User: What surface does the binder cover on this target, a ribbon-helix-helix domain-containing protein from Bacillota?

Target sequence: MKKVVKVKAPKEVAEAYKMIKKKIDYPVLLQDKWAFEDFLQLKEKIDIMLTIESFSAPGYIKRDDSITVYVEEALLDQLKERAEELGVKRNTIMIQAIKNYCTYHGKEIGIKFDWSF

Starting minibinder sequence: MSEDARRAIIARQVVRAARRIYDEARFQRFMARVKRDSGLTRDQLDRIYDAYYTARFKREFLGQ

Backbone model:
Amino acid sequence: MKKVVKVKAPKEVAEAYKMIKKKIDYPVLLQDKWAFEDFLQLKEKIDIMLTIESFSAPGYIKRDDSITVYVEEALLDQLKERAEELGVKRNTIMIQAIKNYCTYHGKEIGIKFDWSF
Amino acid sequence: MSEDARRAIIARQVVRAARRIYDEARFQRFMARVKRDSGLTRDQLDRIYDAYYTARFKREFLGQ
Repeated sequence: MKKVVKVKAPKEVAEAYKMIKKKIDYPVLLQDKWAFEDFLQLKEKIDIMLTIESFSAPGYIKRDDSITVYVEEALLDQLKERAEELGVKRNTIMIQAIKNYCTYHGKEIGIKFDWSF
Repeated sequence: MSEDARRAIIARQVVRAARRIYDEARFQRFMARVKRDSGLTRDQLDRIYDAYYTARFKREFLGQ
């Protein structure tokens, strides 16, 4: 069953995702799934670079925007399991997955995001 | 939403996306995901391939 989920995220990530979606024009009904699947395919924890920190850490980045995603419940369960393995909340890895997706596709179309985190 | 409506929406978006992909290796990876996830019919998939190669031909030989 597919669900609509709001992901609280830093504004720069939300705006980057909106820009990337518009530029590459992938199917709206499948793109969120593909972004999260790309993250879940990372096999080594050293390859999973979590650059967004927990709420209480020094240098905390405010999650002052939201990203609405459309994904199947089974995928949300996989994201939760991966978050538990990494010791973070599901929301945190969803932000990281989207950031990684934007970075990757930005390179393909000549856009470099200068992330603050 | 009906499955036919879902397929039509996806097919239109994929045609637009395919026309913008310059690299054939990237196109083939994109199509692998579309084939796996979209539920598109053989005719719809064929139209996407036609759109990609037509756009590529126009860029390479017609300067478009």

Advisor: Its first two helices cover the target's loop from D25 to L30 and the following helix, including K33, W34, E37 and D38, and reach E108. All structures and outcomes here are computed by a model, not measured.

User: The first round is Q13Y+R36Y. What happens?

Advisor: Binder Q13 rests on target P27 and V28, hydrogen bonding to the V28 backbone, while binder R36 forms a salt bridge with target E37. The variant ranks lower than the start. The model cannot place it reliably; lost polar pairings or added bulk could be responsible.

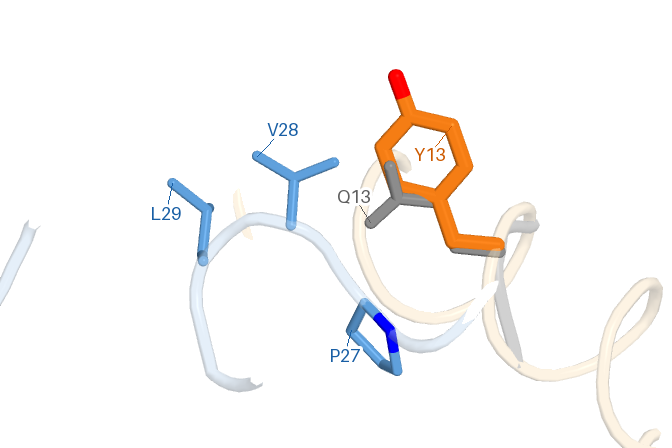
Q13Y laid onto the earlier pose near target P27, V28 and L29, with the old side chain gray, the new orange and the target blue. Only one of the repeated predictions is pictured each time, with dashes for its possible hydrogen bonds; some don't hold up in repeat predictions, and the text doesn't count them.

User: And R16Y+A17Y?

Advisor: Binder R16 pairs with target D25, and binder A17 grazes target I24, D25 and Y26. This is predicted to be deleterious. No dependable pose emerges. Tyrosine cannot replace arginine's charge, and a ring may not fit where alanine sits.

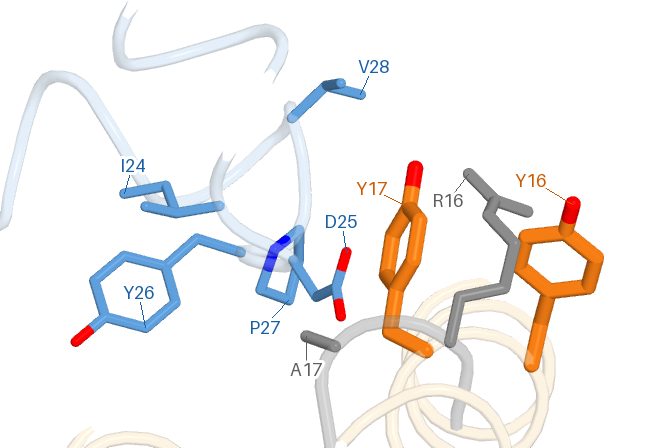
R16Y+A17Y beside target I24 to V28.

User: What about Y22E?

Advisor: Binder Y22 lies in a loop with no lasting target contact. The change is predicted to be neutral and is not kept. Glutamate also stays clear of the target, which probably explains the tolerance, though binder F30 gains contact with target P27.

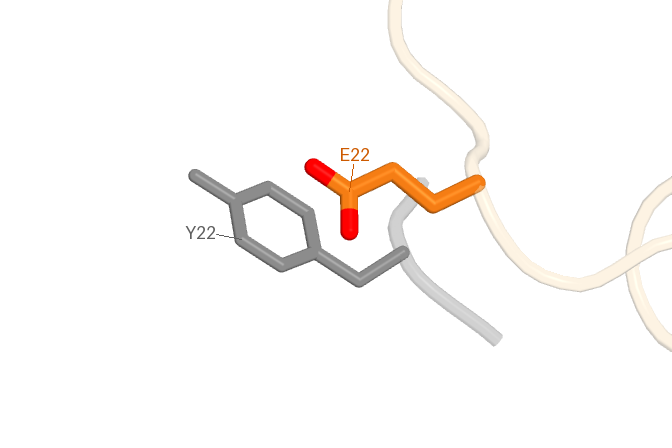
Y22E, with no target residue close enough to draw.

User: How does R26S+S38L fare?

Advisor: Binder R26 hydrogen bonds to target Y26 and forms a salt bridge with target E108; binder S38 brushes target L30. By the model, the variant is less likely to bind. Its placement is uncertain. Serine lacks arginine's reach and charge, and leucine might crowd position 38.

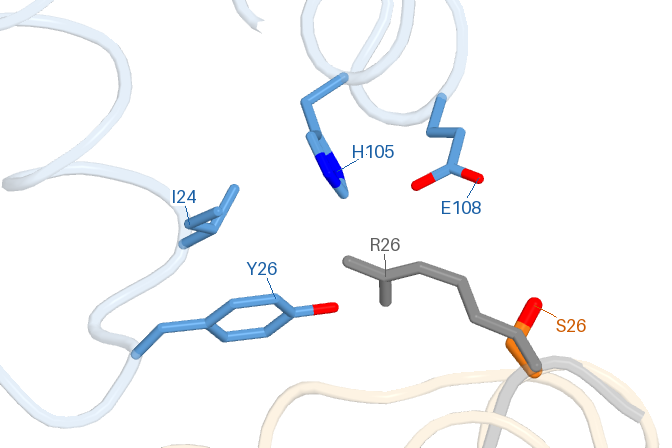
R26S laid onto the earlier pose near target I24, Y26, H105 and E108.

User: What does V14A do?

Advisor: Binder V14 sits against target P27. The variant ranks far higher and becomes the best design so far. Alanine only skims that proline, while binder F30 now reaches it and binder R29 hydrogen bonds to target Y104. Removing bulk plausibly lets the helices settle better around the loop.

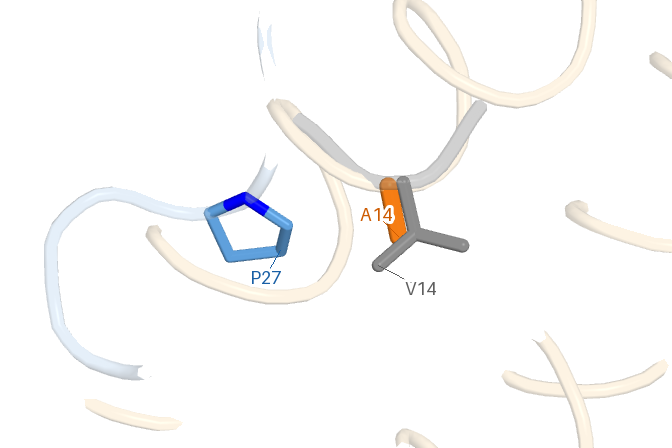
V14A beside target P27.

User: With A14 in place, what about R29V?

Advisor: This removes the binder arginine bonded to target Y104. The rank stays about level, and R29 is retained. Valine makes no persistent contact, but binder R26 now leans on target Y104, so the hydrogen bond seems dispensable.

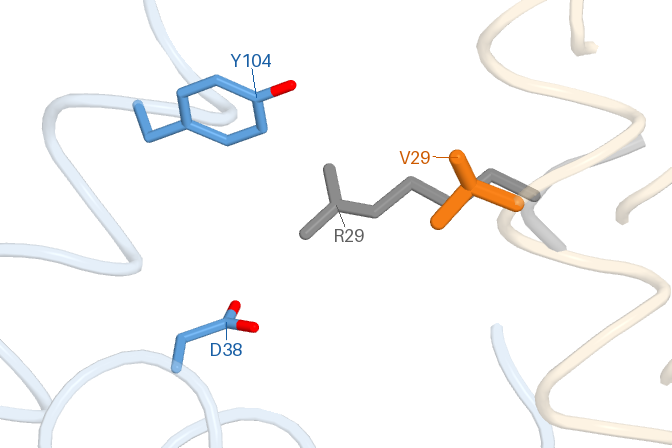
R29V near target D38 and Y104.

User: And I10V?

Advisor: Binder I10 nestles against target P27, L29 and L30. The prediction is deleterious. Valine keeps target P27 and L29 but loses L30, suggesting that it is too short to fill this hydrophobic patch.

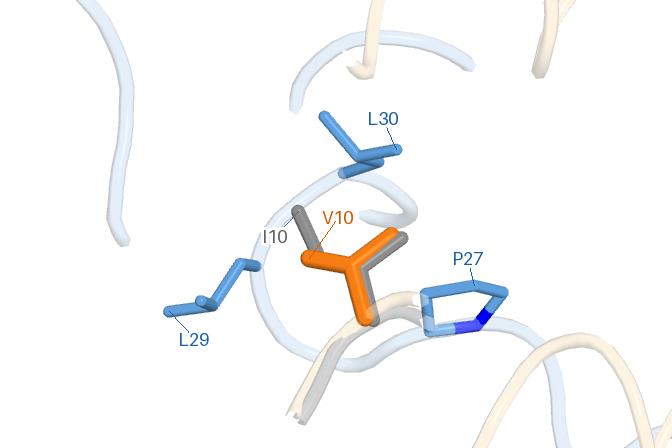
I10V beside target P27, L29 and L30.

User: What happens with F30L?

Advisor: Binder F30 contacts target Y26, P27 and W34. The model rates the change neutral, and F30 stays. Leucine misses the proline but still meets both aromatic rings, so a sizeable nonpolar side chain may suffice here.

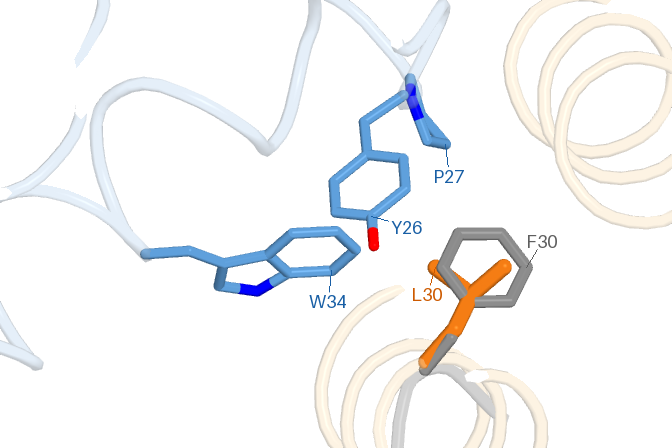
F30L beside target Y26, P27 and W34.

User: How about R16K+R20D?

Advisor: Binder R16 pairs with target D25, and binder R20 hydrogen bonds to the backbone of target K23. The variant ranks far lower. Lysine preserves the salt bridge, whereas aspartate loses steady target contact and brings negative charge near target D25. That makes R20D the likelier culprit, although it is not tested alone.

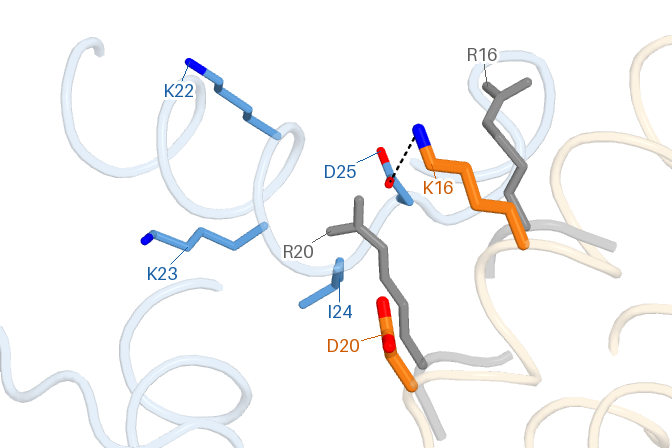
R16K+R20D beside target K22, K23, I24 and D25.

User: What about I10L?

Advisor: Again the binder isoleucine touches target P27, L29 and L30. Binding is far less likely, by the model. Leucine loses target L29, which binder R6 now contacts, and binder R29 no longer bonds to target Y104. Since leucine and isoleucine are the same size, branching appears to matter as well as length.

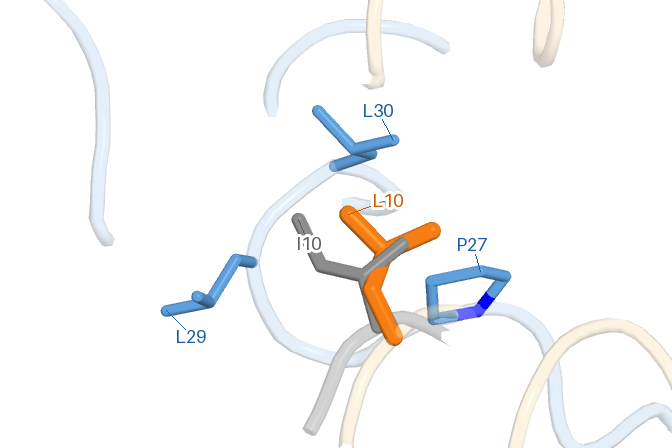
I10L beside target P27, L29 and L30.

User: And R36S+D37N?

Advisor: Binder R36 pairs with target E37. Binder D37 rests on target L30, pairs with K33 and hydrogen bonds to W34. Each also lies near a like charge. The pair is predicted to be strongly deleterious. With no trustworthy pose, I can only infer that the salt bridges outweigh those repulsions.

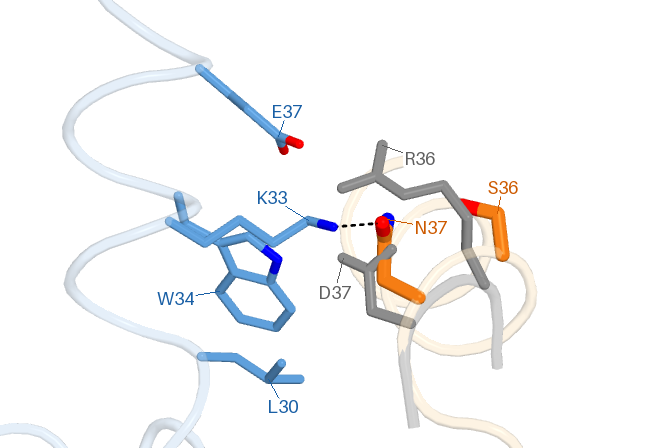
R36S+D37N near target L30, K33, W34 and E37.

User: What does R29L+F30L give?

Advisor: Binder R29 bonds to target Y104, and binder F30 lies on target Y26, P27 and W34. Together the changes rank far lower. The leucine at 29 finds no stable contact, and the one at 30 loses target P27. F30L and R29V are each neutral alone, with similar losses, so the contacts leave this drop unexplained.

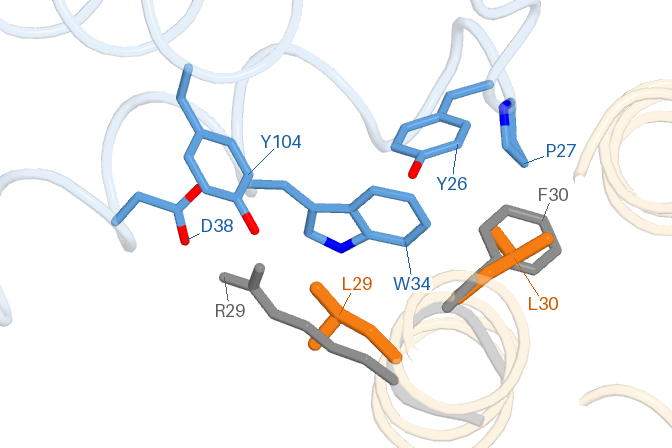
R29L+F30L near target Y26, P27, W34, D38 and Y104.

User: How does Q13H+R16K do?

Advisor: Binder Q13 lies on target P27 and V28 and bonds to the V28 backbone; binder R16 pairs with target D25. This variant is less likely to bind, by the model. Both replacements still touch those residues, but the hydrogen bond and salt bridge disappear. Either loss could matter, though K16 keeps its bridge in R16K+R20D.

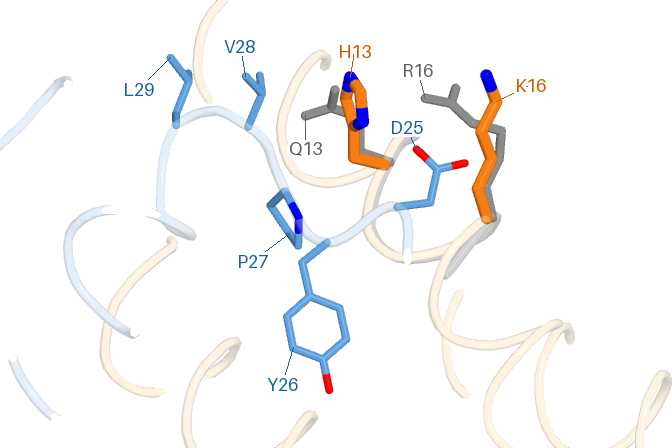
Q13H+R16K beside target D25 to L29.

User: What about I9L+E60A?

Advisor: Neither binder I9, in the first helix, nor E60, in the third, touches the target consistently. The pair is predicted to be beneficial, and both are carried forward. Binder L9 now meets target L29, while A60 remains off the interface. Extra hydrophobic contact is a plausible cause, but E60A may contribute.

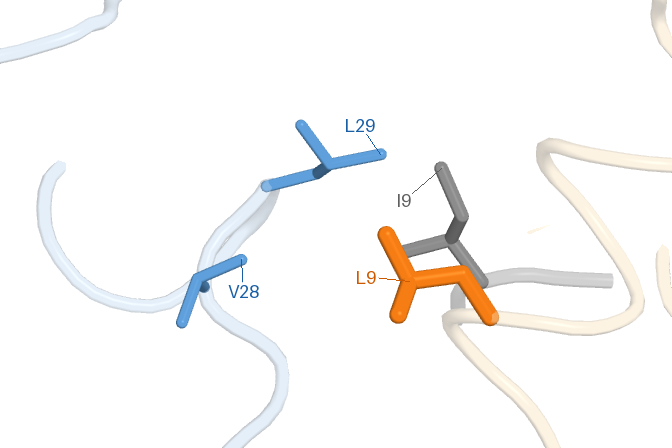
I9L beside target V28 and L29.

User: And A14G+S38G?

Advisor: Binder A14 skims target P27, and binder S38 skims target L30. The variant ranks higher, so both changes join the best design so far. The glycines touch the same residues just as lightly, so the contacts do not explain the gain. Less bulk may allow a closer fit, though glycine usually costs helix stability.

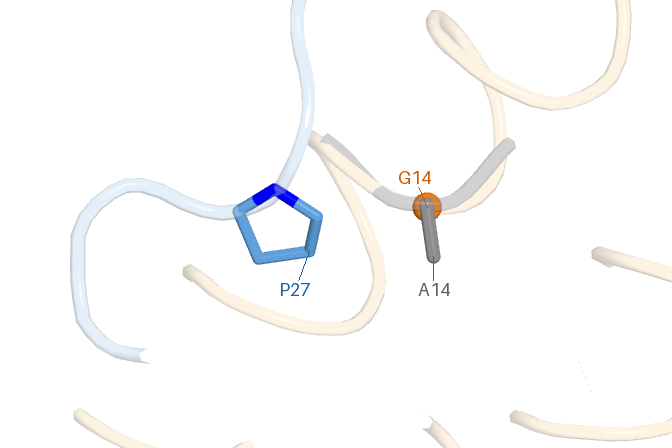
A14G beside target P27.

User: What happens with R6H+D37Y?

Advisor: Binder R6 sits near the like charge of target K2, and binder D37 engages target L30, K33 and W34. The rank falls steeply. No reliable pose is found. Exchanging a small, paired acid for a bulky ring is a likely problem, but R6H cannot be cleared.

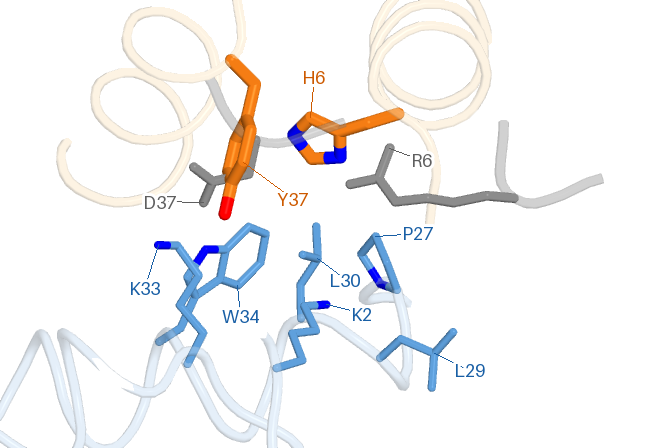
R6H+D37Y near target K2, P27, L29, L30, K33 and W34.

User: How about L9K?

Advisor: Binder L9 rests against target L29. The change is predicted to be deleterious. Lysine still touches that leucine, but a flexible, charged side chain probably suits the nonpolar surface less well.

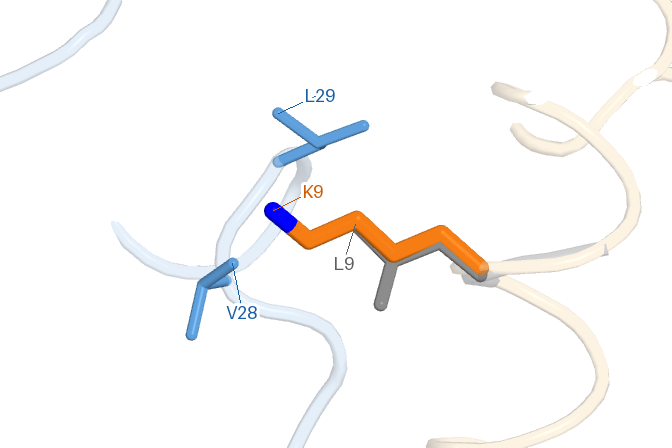
L9K beside target V28 and L29.

User: And R6M+F30V?

Advisor: Binder R6 is near target K2, and binder F30 spans target Y26, P27 and W34. By the model, this variant is much less likely to bind. Its pose is unresolved. Valine may be too short to bridge the rings as leucine can, although R6M could also be responsible.

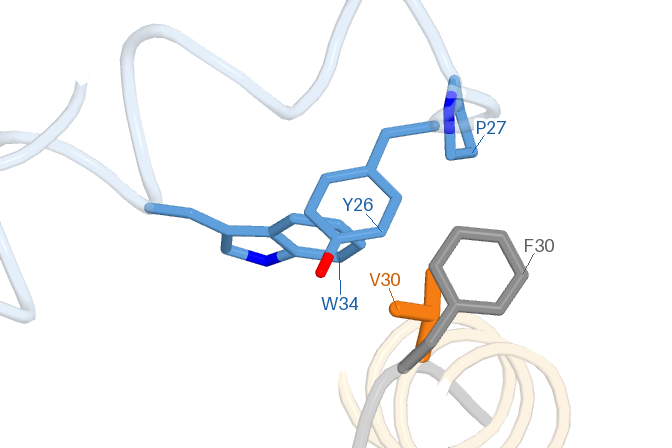
F30V beside target Y26, P27 and W34.

User: Which design is best overall?

Advisor: The one carrying I9L+V14G+S38G+E60A relative to the start. It ranks far higher than the starting design, with a confidently predicted interface.

Final sequence: MSEDARRALIARQGVRAARRIYDEARFQRFMARVKRDGGLTRDQLDRIYDAYYTARFKRAFLGQ

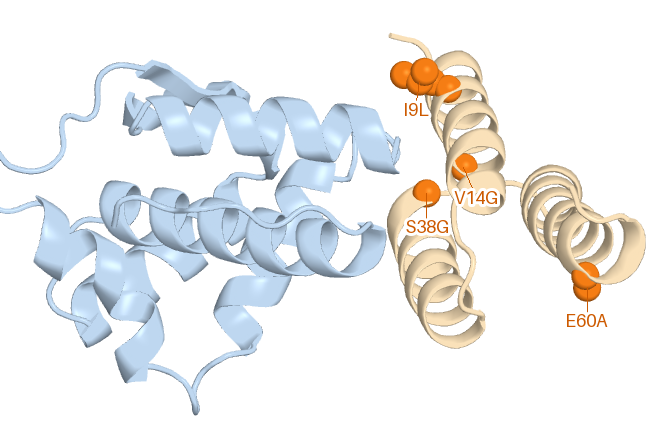
The final complex, with the target pale blue, the binder pale orange and side chains that differ from the start as orange spheres.

User: What does this target want from a binder?

Advisor: The predictions favor a close, nonpolar fit around target P27, L29 and L30: isoleucine at binder position 10, leucine over lysine at 9, and very little side chain at 14. Glycine at 38 is favored only as part of a pair. Target Y26 and W34 suit a large hydrophobic residue at binder 30, with V34 also covering the tryptophan.

Around this core, they favor keeping the polar partners: binder Q13 and R20 for the backbones of target V28 and K23, binder R16, R26 and R36 for target D25, E108 and E37, and binder D37 for target K33 and W34. The evidence for these comes from paired changes, so individual contributions remain uncertain. Binder R29 and R33 also pair with target D38 in the final model.

The predictions argue against shortening or reshaping binder I10, adding bulk at 14, putting leucine at both 29 and 30, and trading the polar partners for tyrosines or shorter side chains.